# Reading a nanobody interface on nitrogen regulatory protein P-II

A lysine near the end of a helix is the landmark of this site on nitrogen regulatory protein P-II. Its side chain offers a binder both a hydrocarbon stem and a charged tip. The binder here is a nanobody of 118 residues. All structures and binding outcomes below are computed, and none is measured.

Target: MKLITAVIRPEMLTPVKEALFAVGVTGITITRVSGHGGEREVLEQVRGTGYLIEFHEKVQLSIAVSDEFVDATLDAIVKAARTGEVGDGKIFVQPIERAVRIRTGEEDRAAVTPVAKVKERV

Starting nanobody: EVQLQESGGGLVQAGGSLRLSCAASGSSISSYSAGWYRQAPGKQREVVAVILKNGGTVYVDSVKGRFTISRDNAKNTVYLQMNSLKPEDTAVYYCNVYSISQGGSDEWGKGTLVTVSS

Computed backbone of the complex, before any changes:
């Protein structure tokens, strides 16, 4: 089990979500965040006409997946979010020690594995 | 290491069509997710279309219904069919591939210019 945390450009959220759905990843948590990654910008602003630490709006995705989904998840996020320029963001992969699905009490792999969708009768 | 060569750009009138090709050598394209990206003068490079290893496709909203990304593994080539072209589609178009299992790739093709006249 891995927790994938991706910090991406806000404008890339839609294509990233679509890419994740295309590889079967549907359990996604989204948080609006601010980030600073431009040391060069800070130095230039300090030496120029004024000092300004520029924080850029970003979107953070949190995705819990089983181990076999990690590489497909990373590939999807990178291709959909990248421009090739500074500020594209980063992805962190962390082990999950324990997971529990609140609705069912399912633990660990069962808690992070996509469930069969409930069939709608409409 | 994979090497990429784009082709198929040119000058076209609005409403016209072009097909871009990205020929790969050095590795099979089937081992990668691939994408087309574009950079207009004075603008940041943006994603246009992506084709994933499993064949899933993703498009930026501005090209949905007009552009189609596809892959031919036998020819080791990725395509971008561009229909109903608009002046705002004018850009240098780049091909890029990525796979975490192949160590990632920061290498891009050289780009092919697409100019759409009104």
């Amino acid at each position: 089990m891995k927790l994938i945390t991706a910090v991406i450009r806000p404008e890339m959220l839609t294509p990233v979500k679509e890419a994740l759905f295309a590889v079967g990843v549907t359990g996604i948590t989204i948080t609006r965040v601010s980030g600073h990654g431009g040391e060069r910008e800070v130095l230039e602003q300090v030496r120029g006409t004024g000092y300004l630490i520029e924080f850029h709006e970003k979107v953070q995705l949190s995705i819990a997946v089983s181990d076999e989904f990690v590489d497909a998840t990373l590939d999807a996020i990178v291709k959909a979010a990248r421009t090739g320029e500074v500020g594209d963001g980063k992805i962190f992969v962390q082990p999950i020690e324990r997971a529990v699905r609140i609705r069912t009490g399912e633990e660990d792999r069962a808690a992070v594995t996509p469930v069969a969708k409930v069939k709608e009768r409409v | 290491e994979v090497q990429l060569q784009e082709s198929g750009g040119g000058l076209v009138q609005a409403g016209g069509s072009l097909r871009l090709s990205c020929a790969a050598s050095g590795s099979s394209i089937s081992s990668y997710s691939a994408g087309w990206y574009r950079q207009a003068p004075g603008k940041q490079r943006e994603v246009v279309a992506v084709i994933l290893k499993n064949g899933g496709t993703v498009y930026v909203d501005s090209v949905k219904g007009r552009f189609t990304i596809s892959r031919d593994n036998a020819k080791n080539t990725v395509y971008l069919q561009m229909n109903s072209l608009k002046p705002e589609d004018t850009a240098v178009y780049y091909c890029n591939v990525y796979s975490i299992s192949q160590g990632g790739s920061d290498e891009w093709g050289k780009g092919t210019l697409v100019t759409v006249s009104s």

Numbering runs sequentially along each chain, with no antibody scheme. The lysine is target K79, on a helical stretch that includes D71, L74, D75, A76 and V78. A loop carrying R82 and T83 follows, and another helix supplies E18, A19, A22 and V23. The nanobody meets this surface with its framework and its three loops, CDR1, CDR2 and CDR3. Each mutant is made from, and compared with, the best design so far, called the reference.

1. Does S105I/D106E damage the interface? Yes, predicted binding suffers greatly. In the reference, binder D106 in CDR3 forms a salt bridge with target R82, while S105 only grazes that arginine. The mutant cannot be placed on the target with confidence. Glutamate keeps the charge but reaches farther, and isoleucine adds bulk next door, so either could be responsible. The starting design remains the reference.

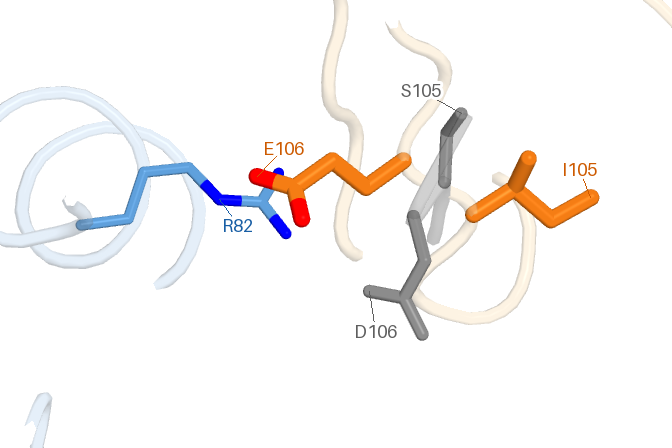
S105I/D106E near target R82, laid onto the reference pose, with old side chains in gray, new ones in orange and target residues in blue. These views use one predicted model apiece and draw its polar contacts as dashes; the discussion ignores those that don't recur across predictions.

2. Before S33A/I100Y goes on an order sheet, should we expect it to hurt binding? No, it is predicted to help a great deal. Binder position 33, in CDR1, rests against target K79 as either serine or alanine. Position 100, in CDR3, keeps its contact with target D71 and L74 and its backbone hydrogen bond to D75. Alanine may suit the lysine's stem better, or the tyrosine ring may cover more of the helix, but this pair cannot apportion the credit. Both mutations enter the reference.

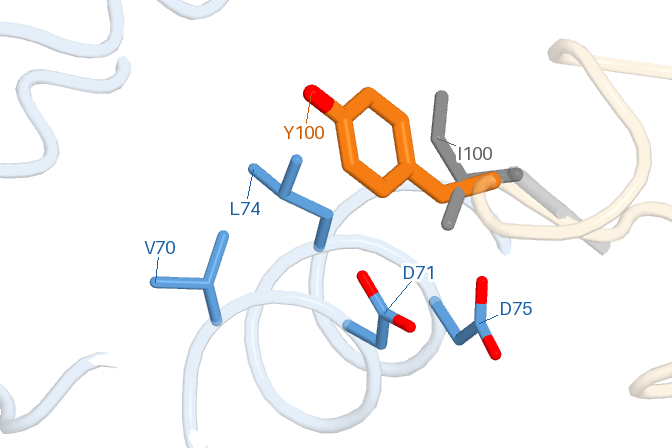
I100Y beside target V70, D71, L74 and D75.

3. Would Y98T hurt how the nanobody sticks? Yes, it is predicted to hurt badly. Binder Y98 in CDR3 lies across target D75, V78 and K79, whereas threonine reaches only K79. Binder Y37 also loses its packing against K79 and a hydrogen bond to it. Binder A33 and Y100 pick up contacts with D75, and Y100 with V78, without making up the loss. The large ring seems to cover the helix and help organize its neighbors.

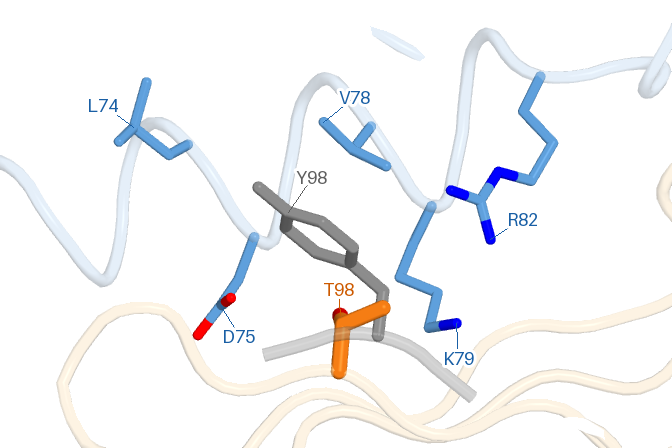
Y98T with target L74, D75, V78, K79 and R82.

4. If we swap in I29V, does the nanobody hold on any differently? Not really, the prediction is about the same. Neither isoleucine nor valine at this CDR1 position keeps up a contact with the target, so trimming one carbon plausibly costs little. The reference keeps I29.

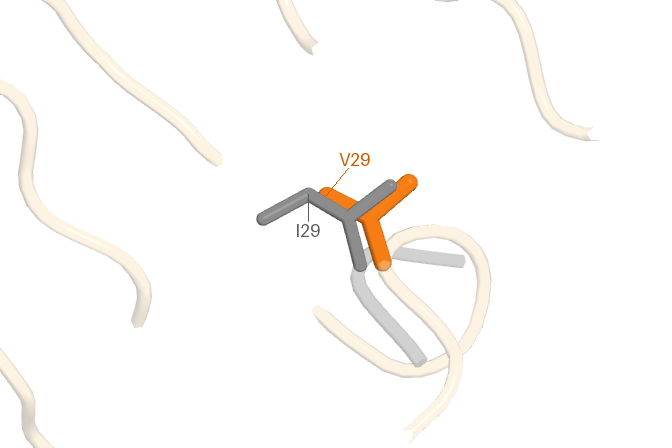
I29V, with no target residue close enough to draw.

5. Can you tell whether S99T harms the interface? It does, with a large predicted loss. Binder S99 in CDR3 only brushes target D75, yet the threonine mutant has no reliable docked arrangement. So faint a contact does not explain the result. One possibility is that a branched side chain disturbs the loop between Y98 and Y100, both of which lie on the target.

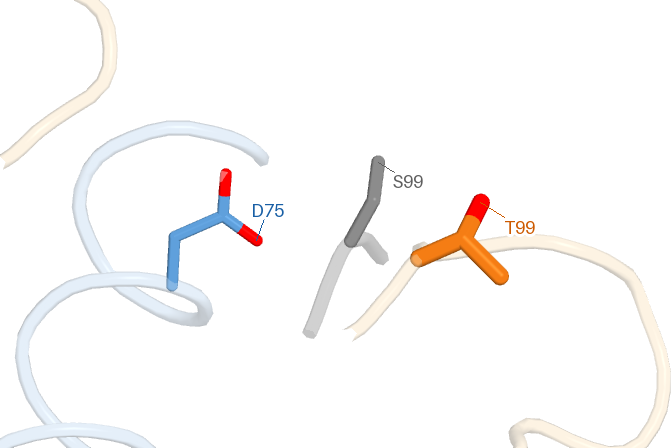
S99T near target D75, laid onto the reference pose.

6. Suppose G35Q/Y100D is up for ordering: does it hurt? Yes, computed binding falls sharply, and no dependable pose emerges. Binder G35 in CDR1 sits just within reach of target K79, where glutamine may find little room. Aspartate at binder position 100 replaces the ring against target D71 and L74 with a negative charge close to D71 and D75. Either mutation could do the damage.

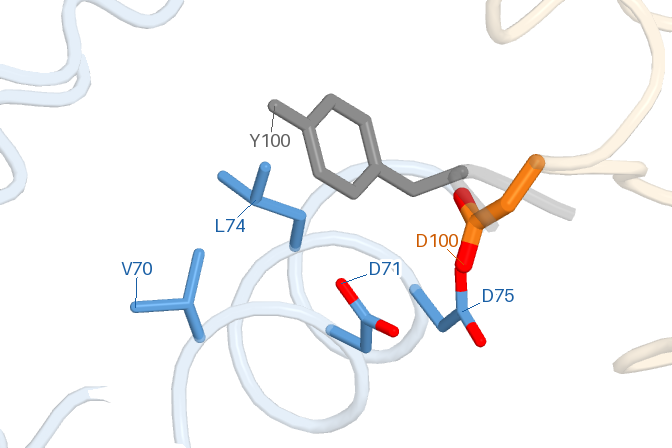
Y100D, laid onto the reference pose, with target V70, D71, L74 and D75.

7. Would G35Y/N96Q weaken the nanobody's grip? Yes, the predicted grip is much weaker. Binder N96 in CDR3 hydrogen bonds to target K79 and R82 and also engages K79 through its backbone. The mutant docks in a different pose, with Q96 merely skimming K79 and Y35 making only light contact with target V23 and K79. The longer amide may misalign the hydrogen bonds, or the added ring may displace the binder.

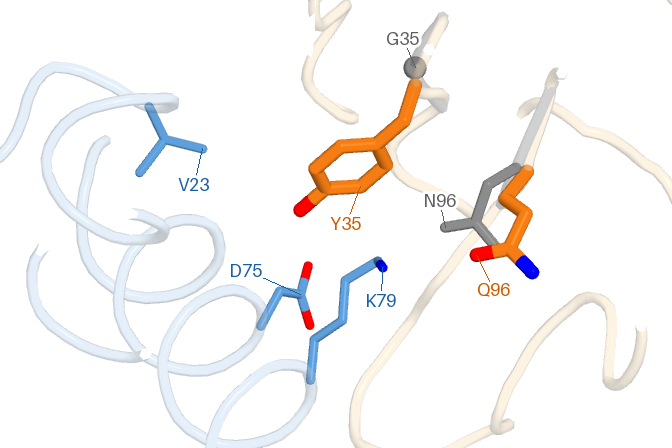
G35Y/N96Q with target V23, D75 and K79, the old binder laid onto the new pose.

8. With A33S/Y98F swapped in, does the hold change? Yes, the nanobody is predicted to lose much of its hold, and its placement becomes uncertain. In the reference, binder A33 touches target K79, and Y98 spans D75, V78 and K79. The mutant adds a hydroxyl at one position and removes one at the other. Although phenylalanine keeps the ring, this pair cannot tell us whether the ring alone is enough.

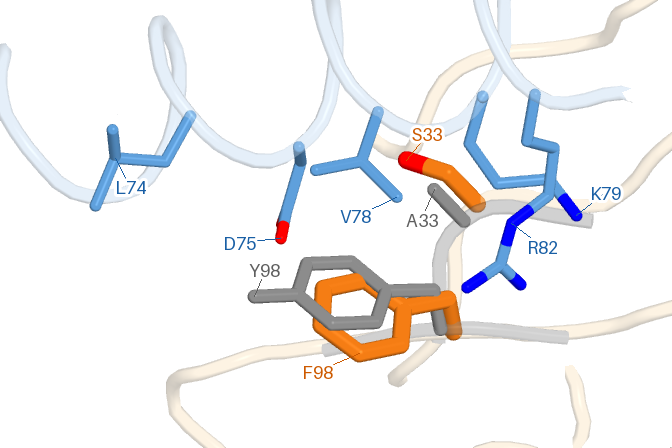
A33S/Y98F with target L74, D75, V78, K79 and R82.

9. Does Y100D by itself damage the interface? Yes, predicted binding drops steeply, again without a trustworthy pose. Aspartate offers little nonpolar surface to target L74, and its charge is probably repelled by target D71 and D75. This mutation is enough to account for the loss in mutant 6, which leaves the effect of G35Q unknown.

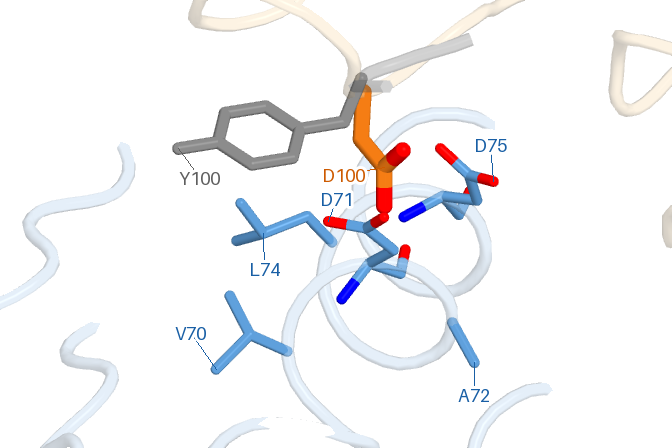
Y100D among target V70, D71, A72, L74 and D75, laid onto the reference pose.

10. Before ordering Y100V, should we expect a penalty? No, it is essentially neutral in the prediction. Like tyrosine, binder V100 nestles against target D71 and L74 and hydrogen bonds to D75 through its backbone. An aromatic ring therefore seems optional here, since a small nonpolar side chain does about as well. The reference keeps Y100.

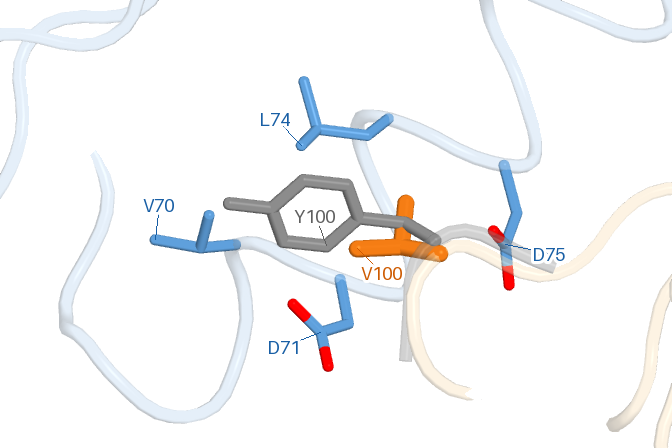
Y100V beside target V70, D71, L74 and D75.

11. Would S105A hurt how the nanobody sticks? No, it is predicted to help. Binder position 105 in CDR3 makes no lasting contact with the target as either serine or alanine, so the contacts do not explain the gain. An effect on the loop's shape is possible. A105 joins A33 and Y100 in the reference.

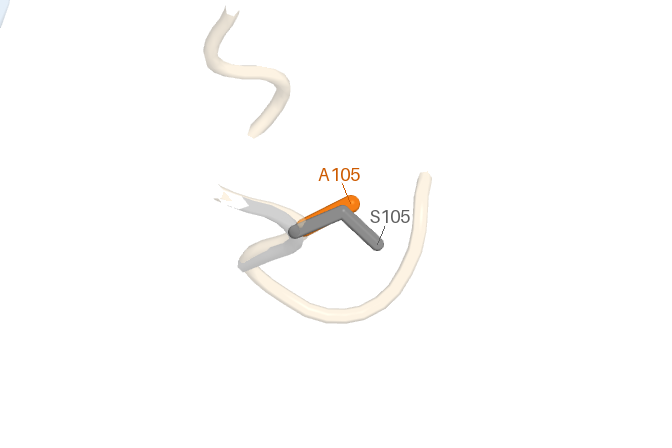
S105A, with no target residue near enough to show.

12. If I29V goes into this updated reference, does the hold differ? Not really, computed binding stays about level. Binder position 29 remains clear of the target with either side chain, in agreement with mutant 4. The mutation is not carried forward.

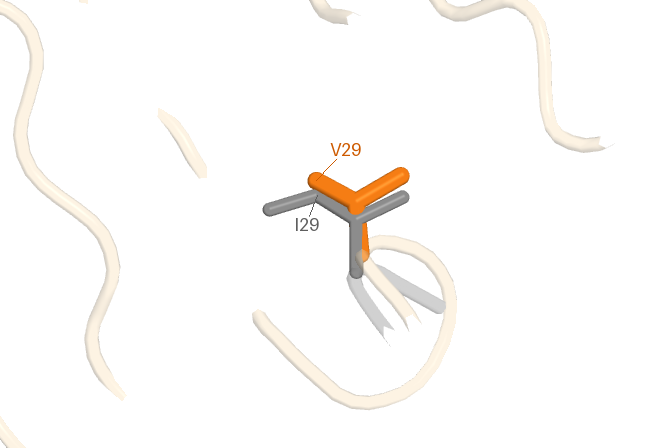
I29V, with no target residue within drawing range.

13. Is I29V/S31L harmful to the interface? Yes, predicted binding suffers, though not drastically. Neither CDR1 position engages the target consistently, before or after. Because I29V alone is neutral in this same reference, suspicion falls on S31L, but the contacts offer no mechanism.

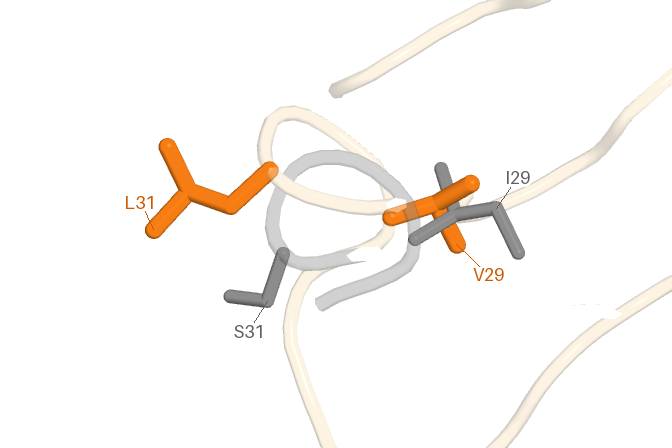
I29V/S31L, with no target residue close enough to appear.

14. If V50D is headed for the order sheet, does it hurt binding? Yes, the predicted loss is large, and the complex cannot be modelled confidently. Binder V50 in CDR2 leans on target K79. An acid beside a lysine may look attractive, but valine probably serves the lysine's hydrocarbon stem. An aspartate there could pay for shedding water without reaching the charged tip.

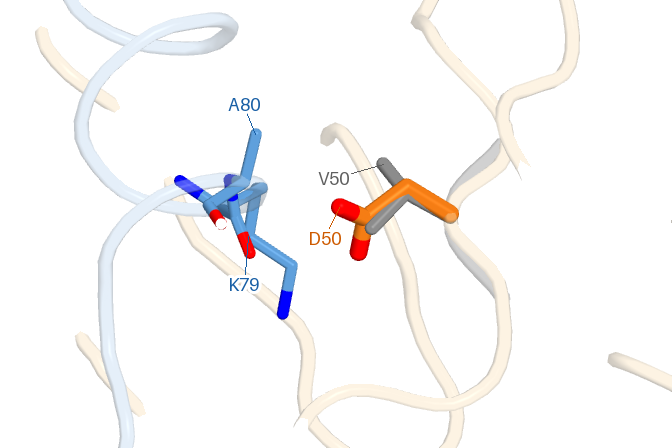
V50D near target K79 and A80, laid onto the reference pose.

15. Would Y100T make the nanobody stick less well? Yes, it is predicted to stick far less well. In the current reference, binder Y100 lies against target L74, with a backbone hydrogen bond to D75. Threonine keeps both, touches D71 and adds another hydrogen bond to D75, so the contacts alone would suggest a gain. Yet valine, nearly the same shape, is tolerated in mutant 10. The inference is that nonpolar cover beside L74 matters more than an extra hydrogen bond.

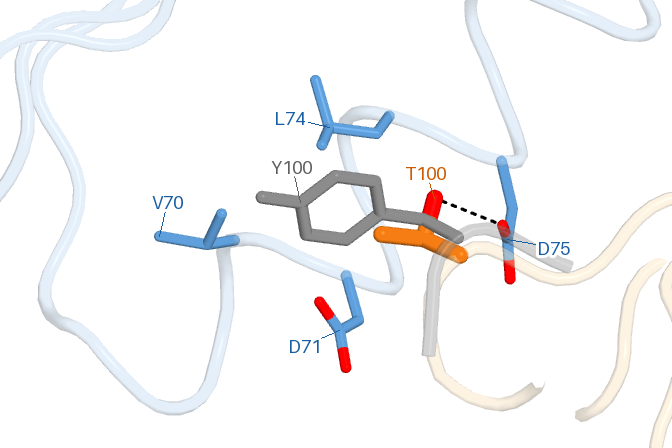
Y100T beside target V70, D71, L74 and D75.

16. Swap in L52W, and does the nanobody hold on differently? Yes, its predicted hold is far poorer, with no convincing pose. Binder L52 in CDR2 fits against target A19, V23 and A76, a nonpolar patch spanning two helices. Tryptophan is also hydrophobic, but its broad, rigid rings probably do not fit the space that leucine fills.

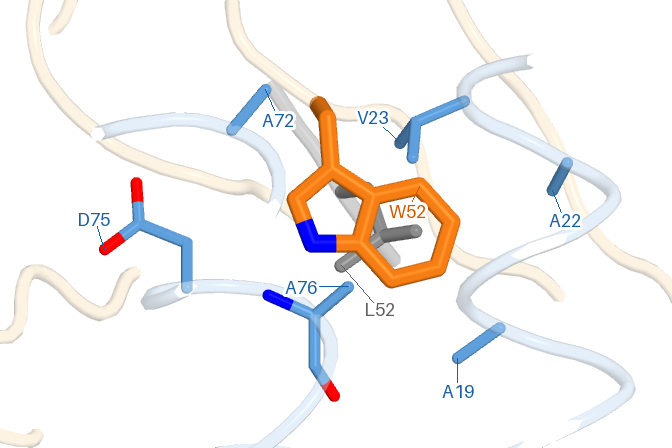
L52W with target A19, A22, V23, A72, D75 and A76.

17. Does N96F/Y100Q damage the interface? Yes, modelled binding suffers heavily, and the docking becomes unreliable. Phenylalanine cannot make the side-chain hydrogen bonds that binder N96 offers target K79 and R82. Glutamine at binder position 100 puts a polar group beside target L74, where aspartate and threonine fare poorly. Both explanations are plausible, and neither mutation is tested alone.

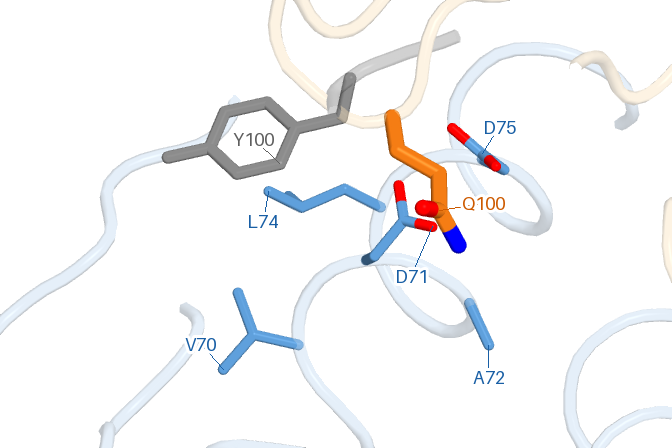
Y100Q, laid onto the reference pose, with target V70, D71, A72, L74 and D75.

18. Before L52N is ordered, should we expect it to hurt? Yes, predicted binding is much worse, and no pose can be trusted. Asparagine is close to leucine in size, but the side chains of target A19, V23 and A76 offer its amide no hydrogen bond partners. Taken with L52W, this suggests that binder position 52 needs both the right size and a nonpolar surface.

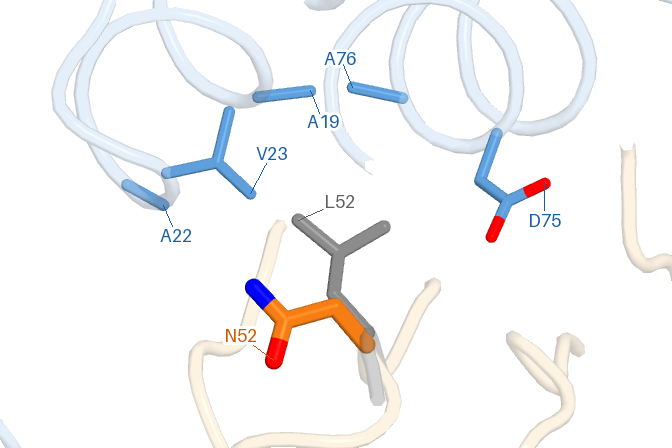
L52N near target A19, A22, V23, D75 and A76, laid onto the reference pose.

19. Would A33S alone hurt how the nanobody sticks? Yes, it is predicted to hurt severely. Binder A33 now sits against target D75 and K79, and restoring serine leaves the complex without a well-supported pose. A hydroxyl may be costly in this close packing, although the starting design does dock with S33. The result suggests that alanine contributes much of the gain in mutant 2, and that Y98F need not be the cause of the loss in mutant 8.

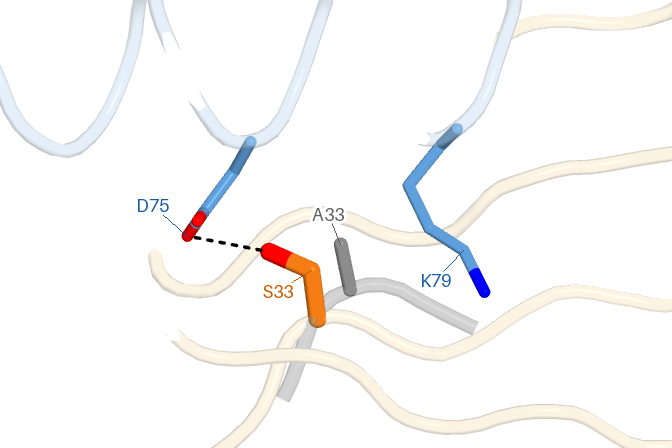
A33S beside target D75 and K79.

The best design overall is mutant 11, which carries S33A/I100Y/S105A. Its predicted binding is far better than that of the start, though the modelled interface is only moderately confident.

Final nanobody: EVQLQESGGGLVQAGGSLRLSCAASGSSISSYAAGWYRQAPGKQREVVAVILKNGGTVYVDSVKGRFTISRDNAKNTVYLQMNSLKPEDTAVYYCNVYSYSQGGADEWGKGTLVTVSS

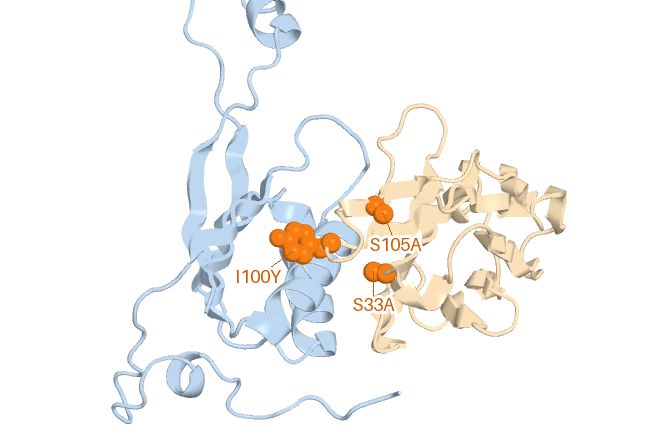
The whole final complex, with the target in pale blue, the binder in pale orange and the side chains that differ from the start as orange spheres.

What does this target want from a binder? Around target K79, the predictions favor small nonpolar side chains, alanine at binder position 33 and valine at 50, with Y37 and N96 supplying hydrogen bonds. Along the same helix, they favor the large Y98 over target D75 and V78, and a side chain with good nonpolar surface, such as tyrosine or valine, at binder position 100 beside L74. Leucine at binder position 52 suits the patch formed by target A19, V23 and A76. Salt bridges complete the modelled interface, from binder K53 to target D71 and D75, K64 to E18, and D106 to R82, though none is tested in isolation.

The predictions argue against serine at binder position 33, aspartate at 50, tryptophan or asparagine at 52, threonine at 98 or 99, and aspartate or threonine at 100. They favor alanine at 105, for reasons the contacts do not reveal. Changes to G35, N96 and D106 fare poorly, but only in combination with others, so keeping those residues is a precaution. Above all, the predictions favor close nonpolar packing on this charged surface over adding a polar group just because a partner lies nearby.